The starting design was an antibody Fv set against a DUF1902 domain-containing protein from Malaciobacter. Its heavy-chain loops lay across the target's helices and a neighboring loop, while light CDR1 ran along a strand.

Target sequence: MIIFEATIKENGIGGWFLELKDTTSQRVENCEDLKEFSETIEKMGLDYGGHVDEVKWIVDENVPQKHIVEVKEQMAKIQKELFNDSND

Starting design: VH: EVQLVQSGAEVKKPGASVKVSCKASGYISVLLRIHWVRQAPGQGLEWIGGINPKSGGAVYRRKFQGRVTMTADTSTSTVYMELSSLRSEDTAVYYCARTFLFPYFDVWGQGTLVTVSS VL: DVQVTQSPSSLSASVGDRVTITCRSSQSLQNKNVMDRFSWYLHKPGKAPQLLIYETDSRASGVPDRFSGSGSGTDFTLTISSLQPEDFATYYCMQFYDGTFTFGQGTKVEIK

The two are predicted to dock like this:
């Protein structure tokens, strides 16, 4: 089974970042926002031929609710943008 | 706008098979899954299974294991669900729906009525 | 096998009423620090289901703020703070657990 872990973490300067971990290879990538996260996880998934069984979302200790809300909001925005089939 | 467009209604006899298509517009991610959910008359929603269009890997609810096959054609961005050995209780509206990254269905197809009758 | 029990199975209410629908799962997703995997859908006859709430309490785009979700562990709630005529429909909760999706049996909301 190919499982990636996405952990919301505090960046030490009042913001957050996402730690993306491949639980099979132990590879770790840090992403500043959901756009970078989406691009990074796509590349990591292609190392397995696109076969990714699960992405497990984890909230690190002491992450304020405000940051969790911000992550969810960026995620919803990215989903709409990535799957928009309008040609620009 | 993101859309899932399904093939038209089908009428089948018991014992036959049906193959329903679902064309996805837009970007195909390694994290995208297309699922099939049905609703029989007077019943609730029932998840059948899902497919990873990039890998072709599929997961089926145990109840349907052995009767359902899901496939994908990446060149046309189309996913198919084939249900075999049809029975009258398979009469339902079949929806395709997608997940991306989080496990919730944010986009749904318009539905395909499959009627199984003698 | 996960079972999701939704209650009530039906209800009648007047425009302006507060409506509460609950779901109870046989399986808790609570592993330390793991986000919940629970969502709510609206379904009207002749239309596709529509996502209302994802991740327990987040409203989907375009969903009016009269809809709210809450819960944790095995118990989850959808609330409609002031029922509108367009809200009569069947509502479903859904849980993702161990690679599978399980819907509650649905709650039919009828306007008096």
């Amino acid at each position: 089974m190919i499982i990636f872990e996405a952990t919301i973490k505090e960046n030490g300067i009042g913001g957050w970042f996402l730690e993306l971990k491949d639980t099979t290879s132990q590879r770790v990538e840090n992403c500043e926002d959901l756009k970078e996260f989406s691009e990074t996880i796509e590349k990591m998934g292609l190392d397995y031929g696109g076969h990714v069984d699960e992405v497990k979302w984890i909230v690190d200790e002491n992450v304020p609710q405000k940051h969790i809300v911000e992550v969810k909001e960026q995620m919803a925005k990215i989903q709409k943008e990535l799957f928009n089939d309008s040609n620009d | 706008e993101v859309q899932l467009v399904q093939s038209g209604a089908e009428v089948k006899k018991p014992g036959a098979s049906v193959k329903v298509s679902c064309k996805a517009s837009g970007y195909i991610s390694v994290l995208l899954r297309i699922h099939w959910v049905r609703q029989a008359p007077g019943q609730g929603l029932e998840w059948i299974g899902g497919i990873n269009p990039k890998s072709g890997g599929a997961v089926y609810r145990r109840k349907f294991q052995g009767r359902v096959t899901m496939t994908a054609d990446t060149s046309t961005s189309t996913v198919y669900m084939e249900l075999s050995s049809l029975r009258s209780e398979d009469t339902a509206v079949y929806y395709c729906a997608r997940t991306f990254l989080f496990p919730y269905f944010d986009v749904w197809g318009q539905g395909t009525l499959v009627t199984v009758s003698s | 096998d996960v079972q999701v029990t939704q209650s009530p199975s039906s209800l009648s209410a007047s425009v302006g009423d507060r409506v509460t629908i609950t779901c109870r799962s046989s399986q808790s997703l609570q592993n330390k620090n793991v986000m919940d995997r629970f969502s709510w859908y609206l379904h009207k006859p002749g239309k596709a289901p529509q996502l209302l709430i994802y991740e327990t309490d987040s409203r989907a785009s375009g969903v009016p703020d009269r809809f709210s979700g809450s819960g944790s562990g095995t118990d989850f709630t959808l609330t409609i703070s002031s029922l509108q005529p367009e809200d009569f429909a069947t509502y479903y909760c859904m849980q993702f657990y161990d690679g599978t999706f399980t819907f509650g049996q649905g709650t039919k909301v009828e306007i008096k």

Every structure here, and every gain, loss or tie, was estimated by computation rather than measured. Numbering is sequential along each chain. Binder residues are marked heavy or light, and unmarked residues belong to the target.

The first mutant, heavy Val30Ala, shortened a CDR1 side chain that rested against the target's Glu42, Gly45, Leu46 and Gly50. It ranked about the same, so the starting design remained the current lead. Alanine still touched Gly50 and kept the backbone hydrogen bond to Glu42, suggesting that a methyl group was enough in this setting.

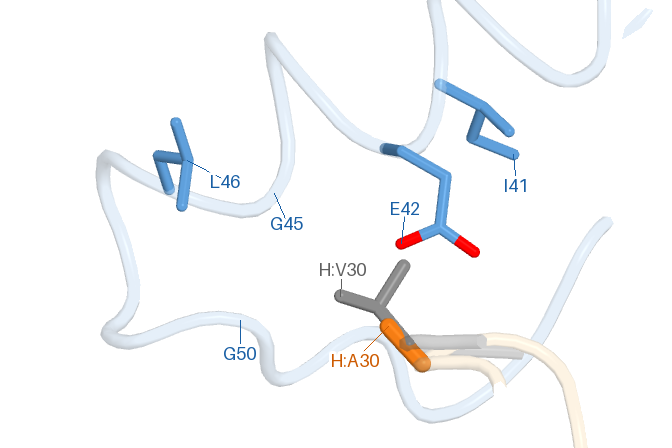
Heavy Val30Ala near Glu42, Gly45 and Gly50, with the old side chain gray, the new one orange and target residues blue. These views use one predicted model apiece and draw its polar contacts as dashes; the description keeps to bonds found in a majority of the models.

Heavy Phe102Val came paired with light Asn33Glu. The phenylalanine lay against Trp57 and Met75, and the asparagine bonded backbone to backbone with Val59. Predicted binding was essentially unchanged, and neither substitution was kept. Valine retained only Met75, and glutamate lost the Val59 bond, but a new backbone bond between light Val34 and Trp57 may have compensated.

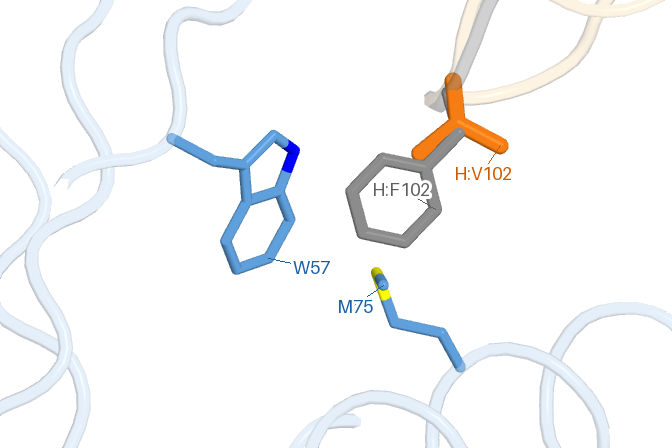
Heavy Phe102Val beside target Trp57 and Met75.

Light Asn33Arg put a positive charge at that same position opposite Val59. This mutant ranked better and became the current lead. Arginine preserved the backbone bond and added a salt bridge to Asp60, so the gain probably came from meeting an acidic neighbor without disturbing the strand pairing.

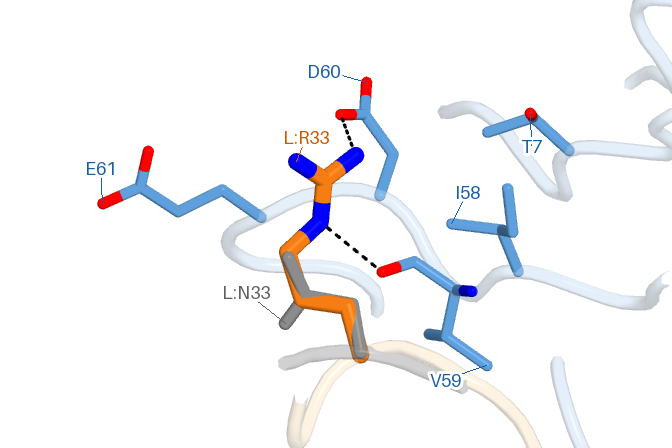
Light Asn33Arg with target Val59, Asp60 and Glu61.

Heavy Leu31Thr replaced a CDR1 leucine that touched only Ile41. Predicted binding was far stronger, and the substitution was carried forward. Threonine reached Val52 and Val55 as well as Ile41, while heavy Leu101 gained a backbone hydrogen bond to Trp57. The shorter, beta-branched side chain may have let the loop settle closer to this hydrophobic patch.

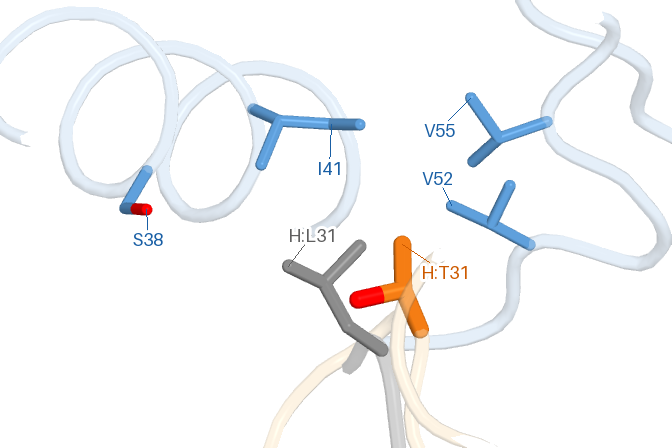
Heavy Leu31Thr among target Ile41, Val52 and Val55.

Heavy Val30Trp enlarged the valine, which now sat against Glu42, Gly45, Gly50 and Val52 and paired with the Val52 backbone. The mutant was expected to be a weaker binder and was set aside. Tryptophan reached as far as Phe4, but the backbone pairing disappeared and heavy Thr31 lost Ile41 and Val55. The bulky ring seemingly crowded out its neighbor.

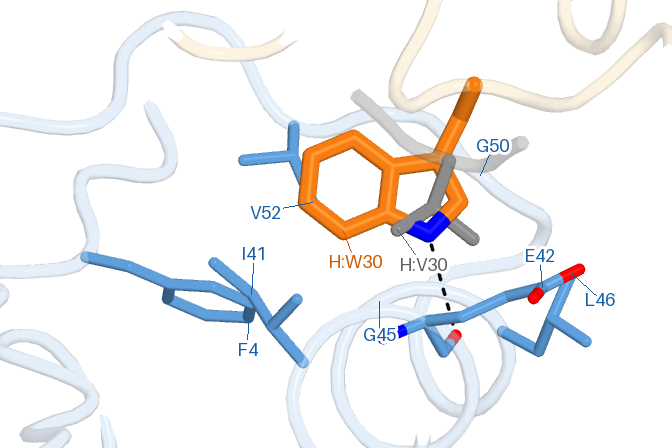
Heavy Val30Trp with target Phe4, Ile41, Glu42 and Val52.

In light CDR2, Ser58Gln and Ser61Glu changed a serine hydrogen-bonded to Lys72 and another that grazed Lys80. The pair ranked worse than the current lead. Glutamate formed a salt bridge with Lys80, but glutamine touched Lys72 without a hydrogen bond, and light Glu55 lost its salt bridge to that lysine. The losses around Lys72 may have outweighed the new charge pair.

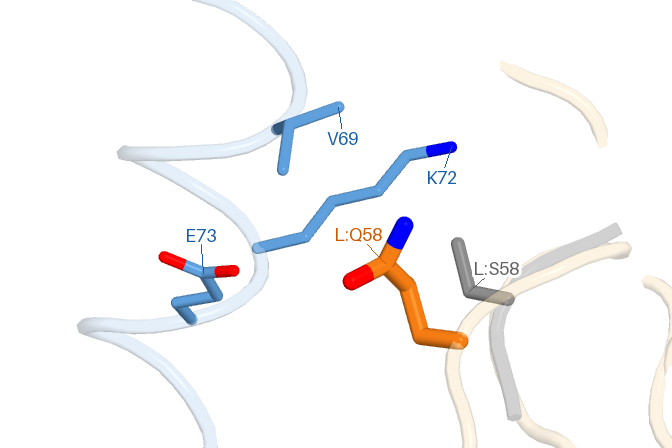
Light Ser58Gln near target Val69, Lys72 and Glu73.

Heavy Arg33Tyr was combined with heavy Gly57Arg. The original arginine bonded to the Val52 backbone and formed a salt bridge with Asp53, while the glycine only brushed His51. Together the substitutions were expected to enhance affinity, and both entered the current lead. Tyrosine kept the hydrogen bond and also leaned on Val52, while the new arginine lay against His51 and took over Asp53. This division of labor plausibly covered the target loop better, though neither substitution was made alone.

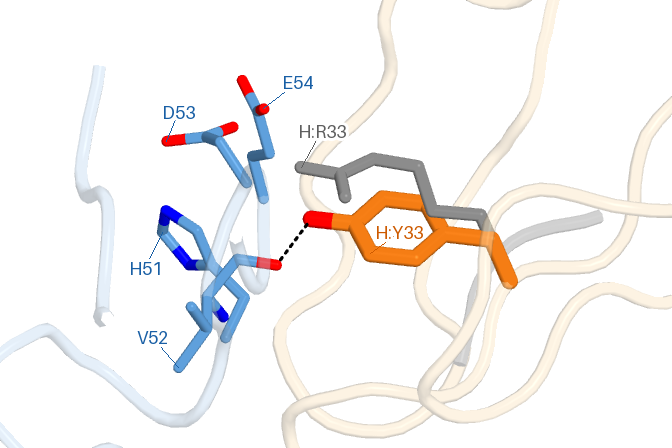
Heavy Arg33Tyr alongside target His51, Val52 and Asp53.

Next came heavy Val30Thr with heavy Leu101Phe. The valine nestled between the helix at Ile41 and the loop at Gly50 to Val52, and the leucine touched Met75. Predicted binding was weaker, so both were dropped. Phenylalanine added Phe37, Ser38 and Ile41, whereas threonine lost its packing with Ile41, His51 and Val52. Either a hydroxyl in a snug site or crowding by the ring could have been responsible.

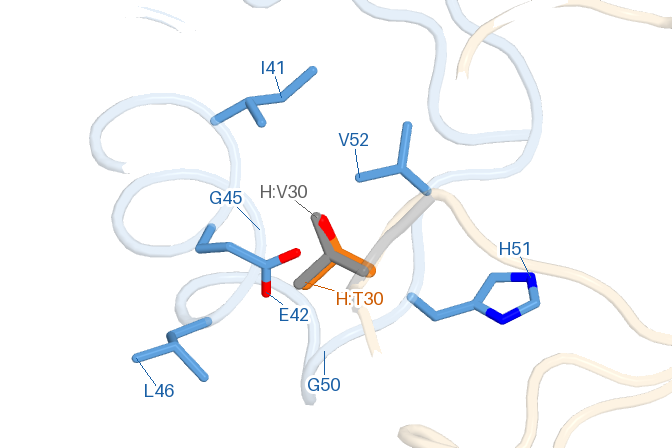
Heavy Val30Thr with target Ile41, Glu42, Gly50 and Val52.

Heavy Val30Gly removed the side chain from that niche between helix and loop altogether. It ranked worse, and valine stayed. The backbone bonds to Glu42 and Val52 survived, but the packing was gone. Given that alanine was tolerated in the starting design, the site appeared to prefer a small nonpolar group, and glycine may also have loosened the loop.

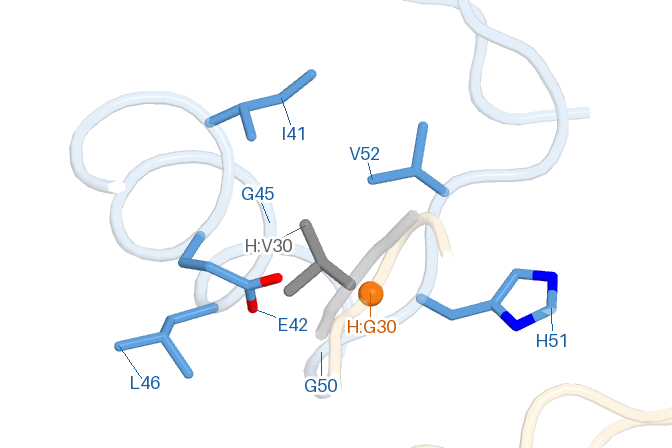
Heavy Val30Gly with target Glu42, Gly45, Gly50 and Val52.

Heavy Gly26Tyr and heavy Asn52Gln altered a glycine with no lasting target contact and an asparagine resting on His51. This mutant was expected to be a much weaker binder. Tyrosine only skimmed Leu82 and Asp85, while glutamine kept His51 and bonded to the Gly50 backbone. These contacts did not explain so large a drop; perhaps heavy CDR1 needed a backbone shape that glycine adopts easily.

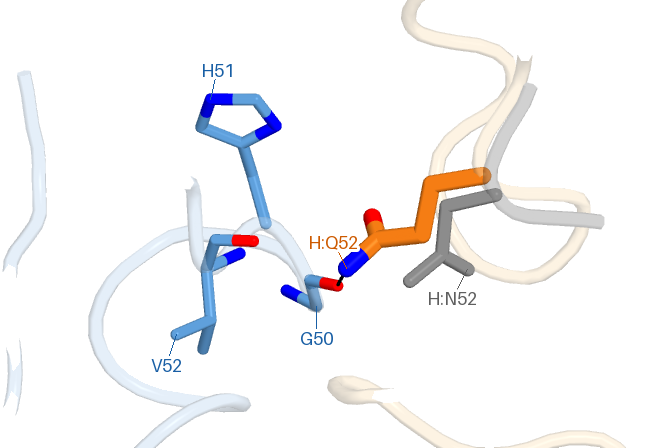
Heavy Asn52Gln next to target Gly50, His51 and Val52.

Heavy Tyr33Val was tried with light Met35Gln. The tyrosine held Val52, and the methionine lay among Trp57, Val59 and Lys72. The combination ranked far worse. Valine made no steady contact with the target, and glutamine kept Trp57 but let go of Val59 and Lys72. Lost reach at one site and added polarity at the other could both have contributed.

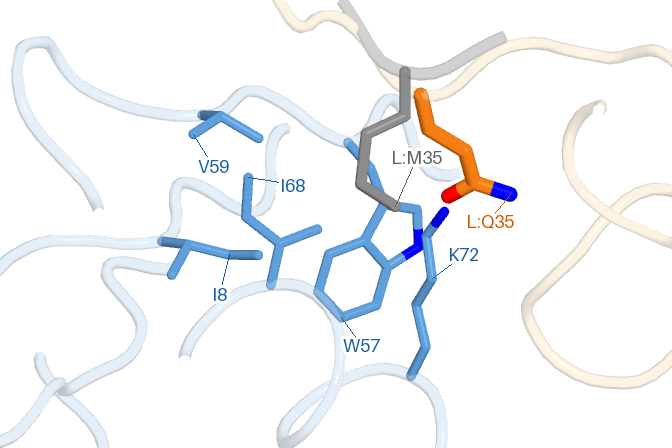
Light Met35Gln among target Trp57, Val59 and Lys72.

Heavy Ser29Lys and light Phe96Pro replaced a serine hydrogen-bonded to Glu42 and a ring lying against Glu54. They were expected to reduce affinity sharply. Lysine touched Leu82 instead of Glu42, proline had no stable contact, and heavy CDR3 lost hydrogen bonds to Gln79. The disturbance apparently spread beyond the substituted sites, although it could not be assigned to either one.

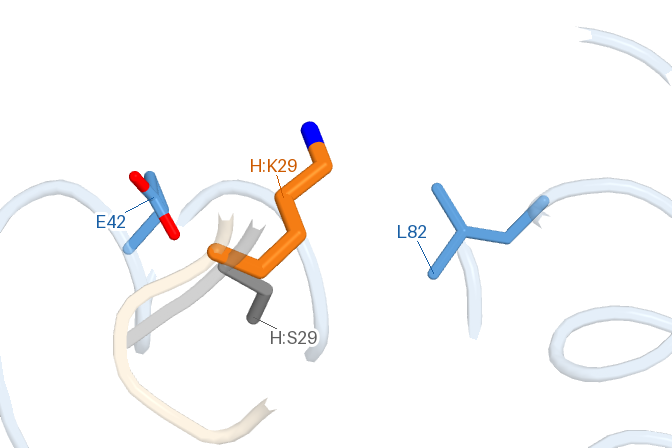
Heavy Ser29Lys with target Glu42 and Leu82.

Light Arg33Asn restored the starting residue where arginine had been pairing with Val59 and Asp60. Predicted binding weakened, and arginine was retained. Asparagine kept the Val59 backbone bond but could not form the salt bridge, supporting the inference that the charge pair with Asp60 was useful.

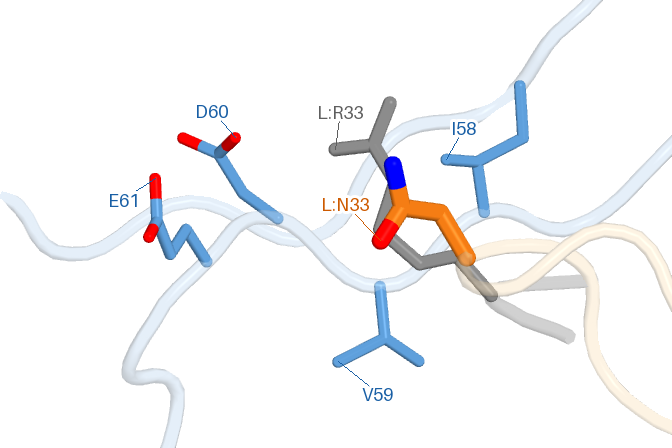
Light Arg33Asn beside target Val59 and Asp60.

Heavy Arg57Ile put a hydrophobic residue in place of the arginine that engaged His51 and Asp53. It ranked worse than the current lead. Isoleucine still touched His51 but left Asp53 without its salt bridge, which suggested that packing alone was not enough here.

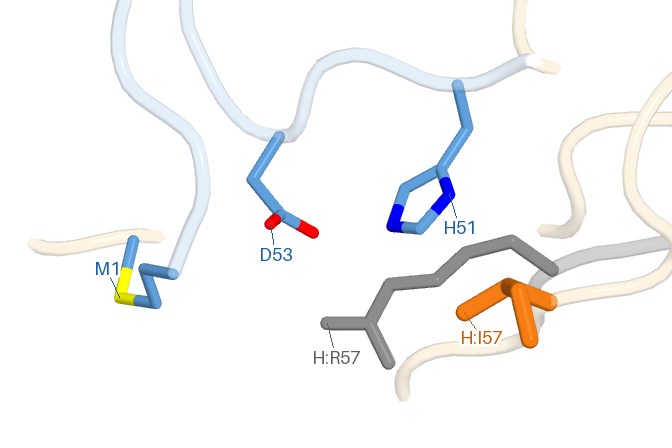
Heavy Arg57Ile near target His51 and Asp53.

Heavy Ser29Thr added a methyl group to the serine bonded to Glu42. The substitution was expected to reduce affinity and was not kept. Despite having a hydroxyl, threonine lost the hydrogen bond and scarcely met Glu42 or Gly50. Its branch may have prevented the orientation that serine could take.

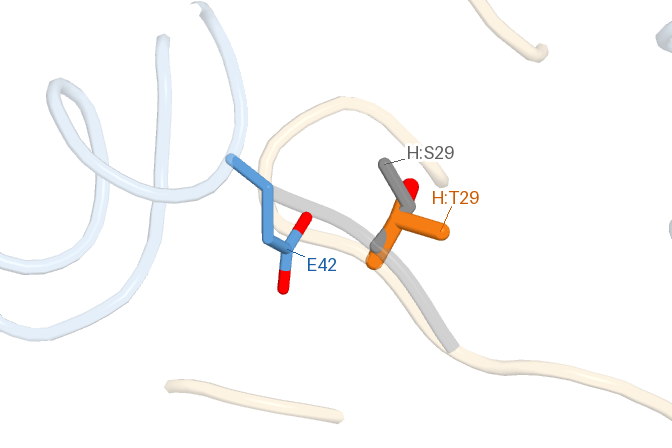
Heavy Ser29Thr with target Glu42.

Light Met35Leu offered a different hydrophobic side chain to methionine's neighbors, Trp57, Val59 and Lys72. Predicted binding held about level, so methionine stayed. Leucine reproduced that packing and the backbone bond to Trp57. Since glutamine had not held the same contacts, nonpolar character probably mattered more than exact shape.

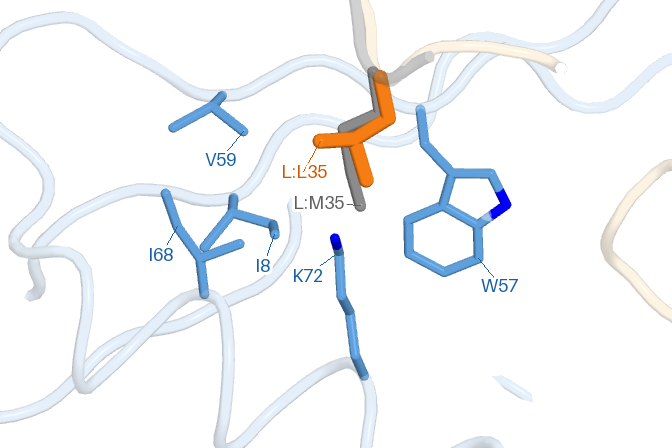
Light Met35Leu among target Trp57, Val59 and Lys72.

Heavy Arg98Asn was paired with light Arg37Asp. The heavy arginine bonded to the Gln79 backbone and rested on Phe83; the light one formed a salt bridge with Glu54, close to the like-charged Lys56. The mutant ranked far worse. The complex could not be modelled reliably, leaving no new contacts to interpret. Removing those anchors and placing an acid near Glu54 were both plausible causes.

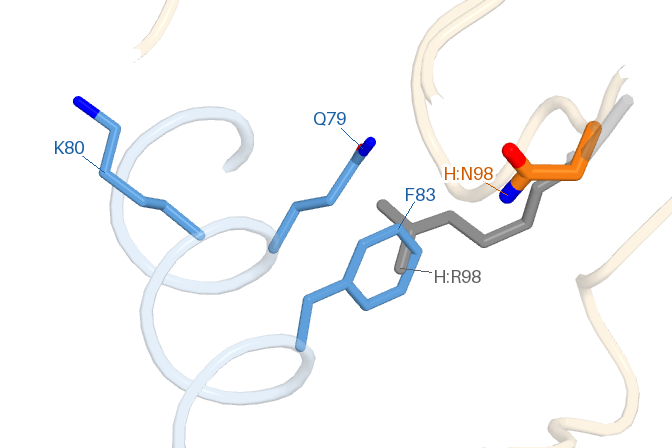
Heavy Arg98Asn with target Gln79, Lys80 and Phe83.

Heavy Tyr27Phe and heavy Phe100Gly changed aromatic residues that both touched Leu82, the latter also holding Gln79 through packing and a backbone hydrogen bond. The result was expected to be a weaker binder. Heavy Phe27 kept Leu82, but glycine hardly reached Gln79, and heavy Tyr104 lost its bond to that residue. The missing CDR3 ring was the likelier cause, though it was not tested separately.

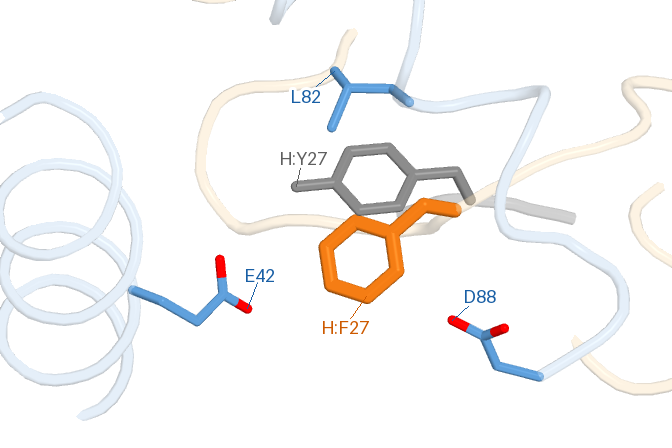
Heavy Tyr27Phe near target Glu42 and Leu82.

The best design overall carried light Asn33Arg together with heavy Leu31Thr, Arg33Tyr and Gly57Arg. It ranked far better than the start, and its interface was predicted with confidence.

Final design: VH: EVQLVQSGAEVKKPGASVKVSCKASGYISVTLYIHWVRQAPGQGLEWIGGINPKSGRAVYRRKFQGRVTMTADTSTSTVYMELSSLRSEDTAVYYCARTFLFPYFDVWGQGTLVTVSS VL: DVQVTQSPSSLSASVGDRVTITCRSSQSLQNKRVMDRFSWYLHKPGKAPQLLIYETDSRASGVPDRFSGSGSGTDFTLTISSLQPEDFATYYCMQFYDGTFTFGQGTKVEIK

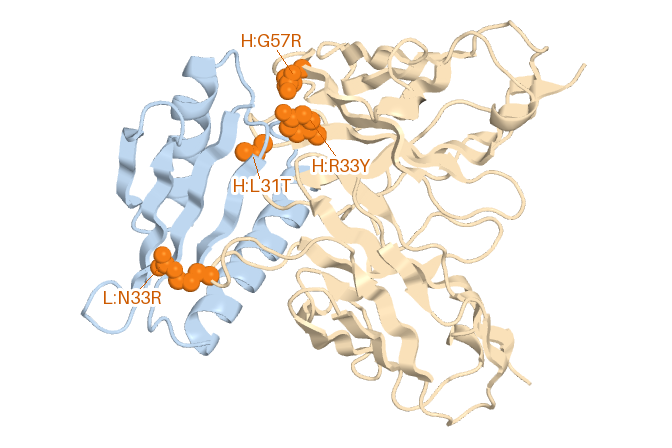
The final complex, with the target pale blue, the binder pale orange and side chains that differ from the start as orange spheres.

Against this target, the predictions favor compact residues where heavy CDR1 meets the surface from Ile41 to Val55: serine at heavy 29 to bond with Glu42, a small nonpolar side chain at heavy 30, and threonine at heavy 31. They also favor tyrosine at heavy 33 against Val52, together with arginine at heavy 57 for Asp53. The other nearby acids are met by arginine too, Asp60 from light 33 and Glu54 from light 37.

Along the strand, the preferred designs keep light CDR1's backbone bonds to Trp57 and Val59, with methionine or leucine at light 35. Along the helix from Lys72 to Phe83, they keep light Glu55, Asp57 and Ser58 around Lys72, and heavy Arg98, Phe100 and Tyr104 around Gln79, though the support for these comes from paired substitutions and modelled contacts. The predictions argue against tryptophan or glycine at heavy 30, anything larger than serine among the residues tried at heavy 29, and removing the positive charges that face the target's acids. Extra contact is not favored when it costs a backbone bond or a neighbor's fit.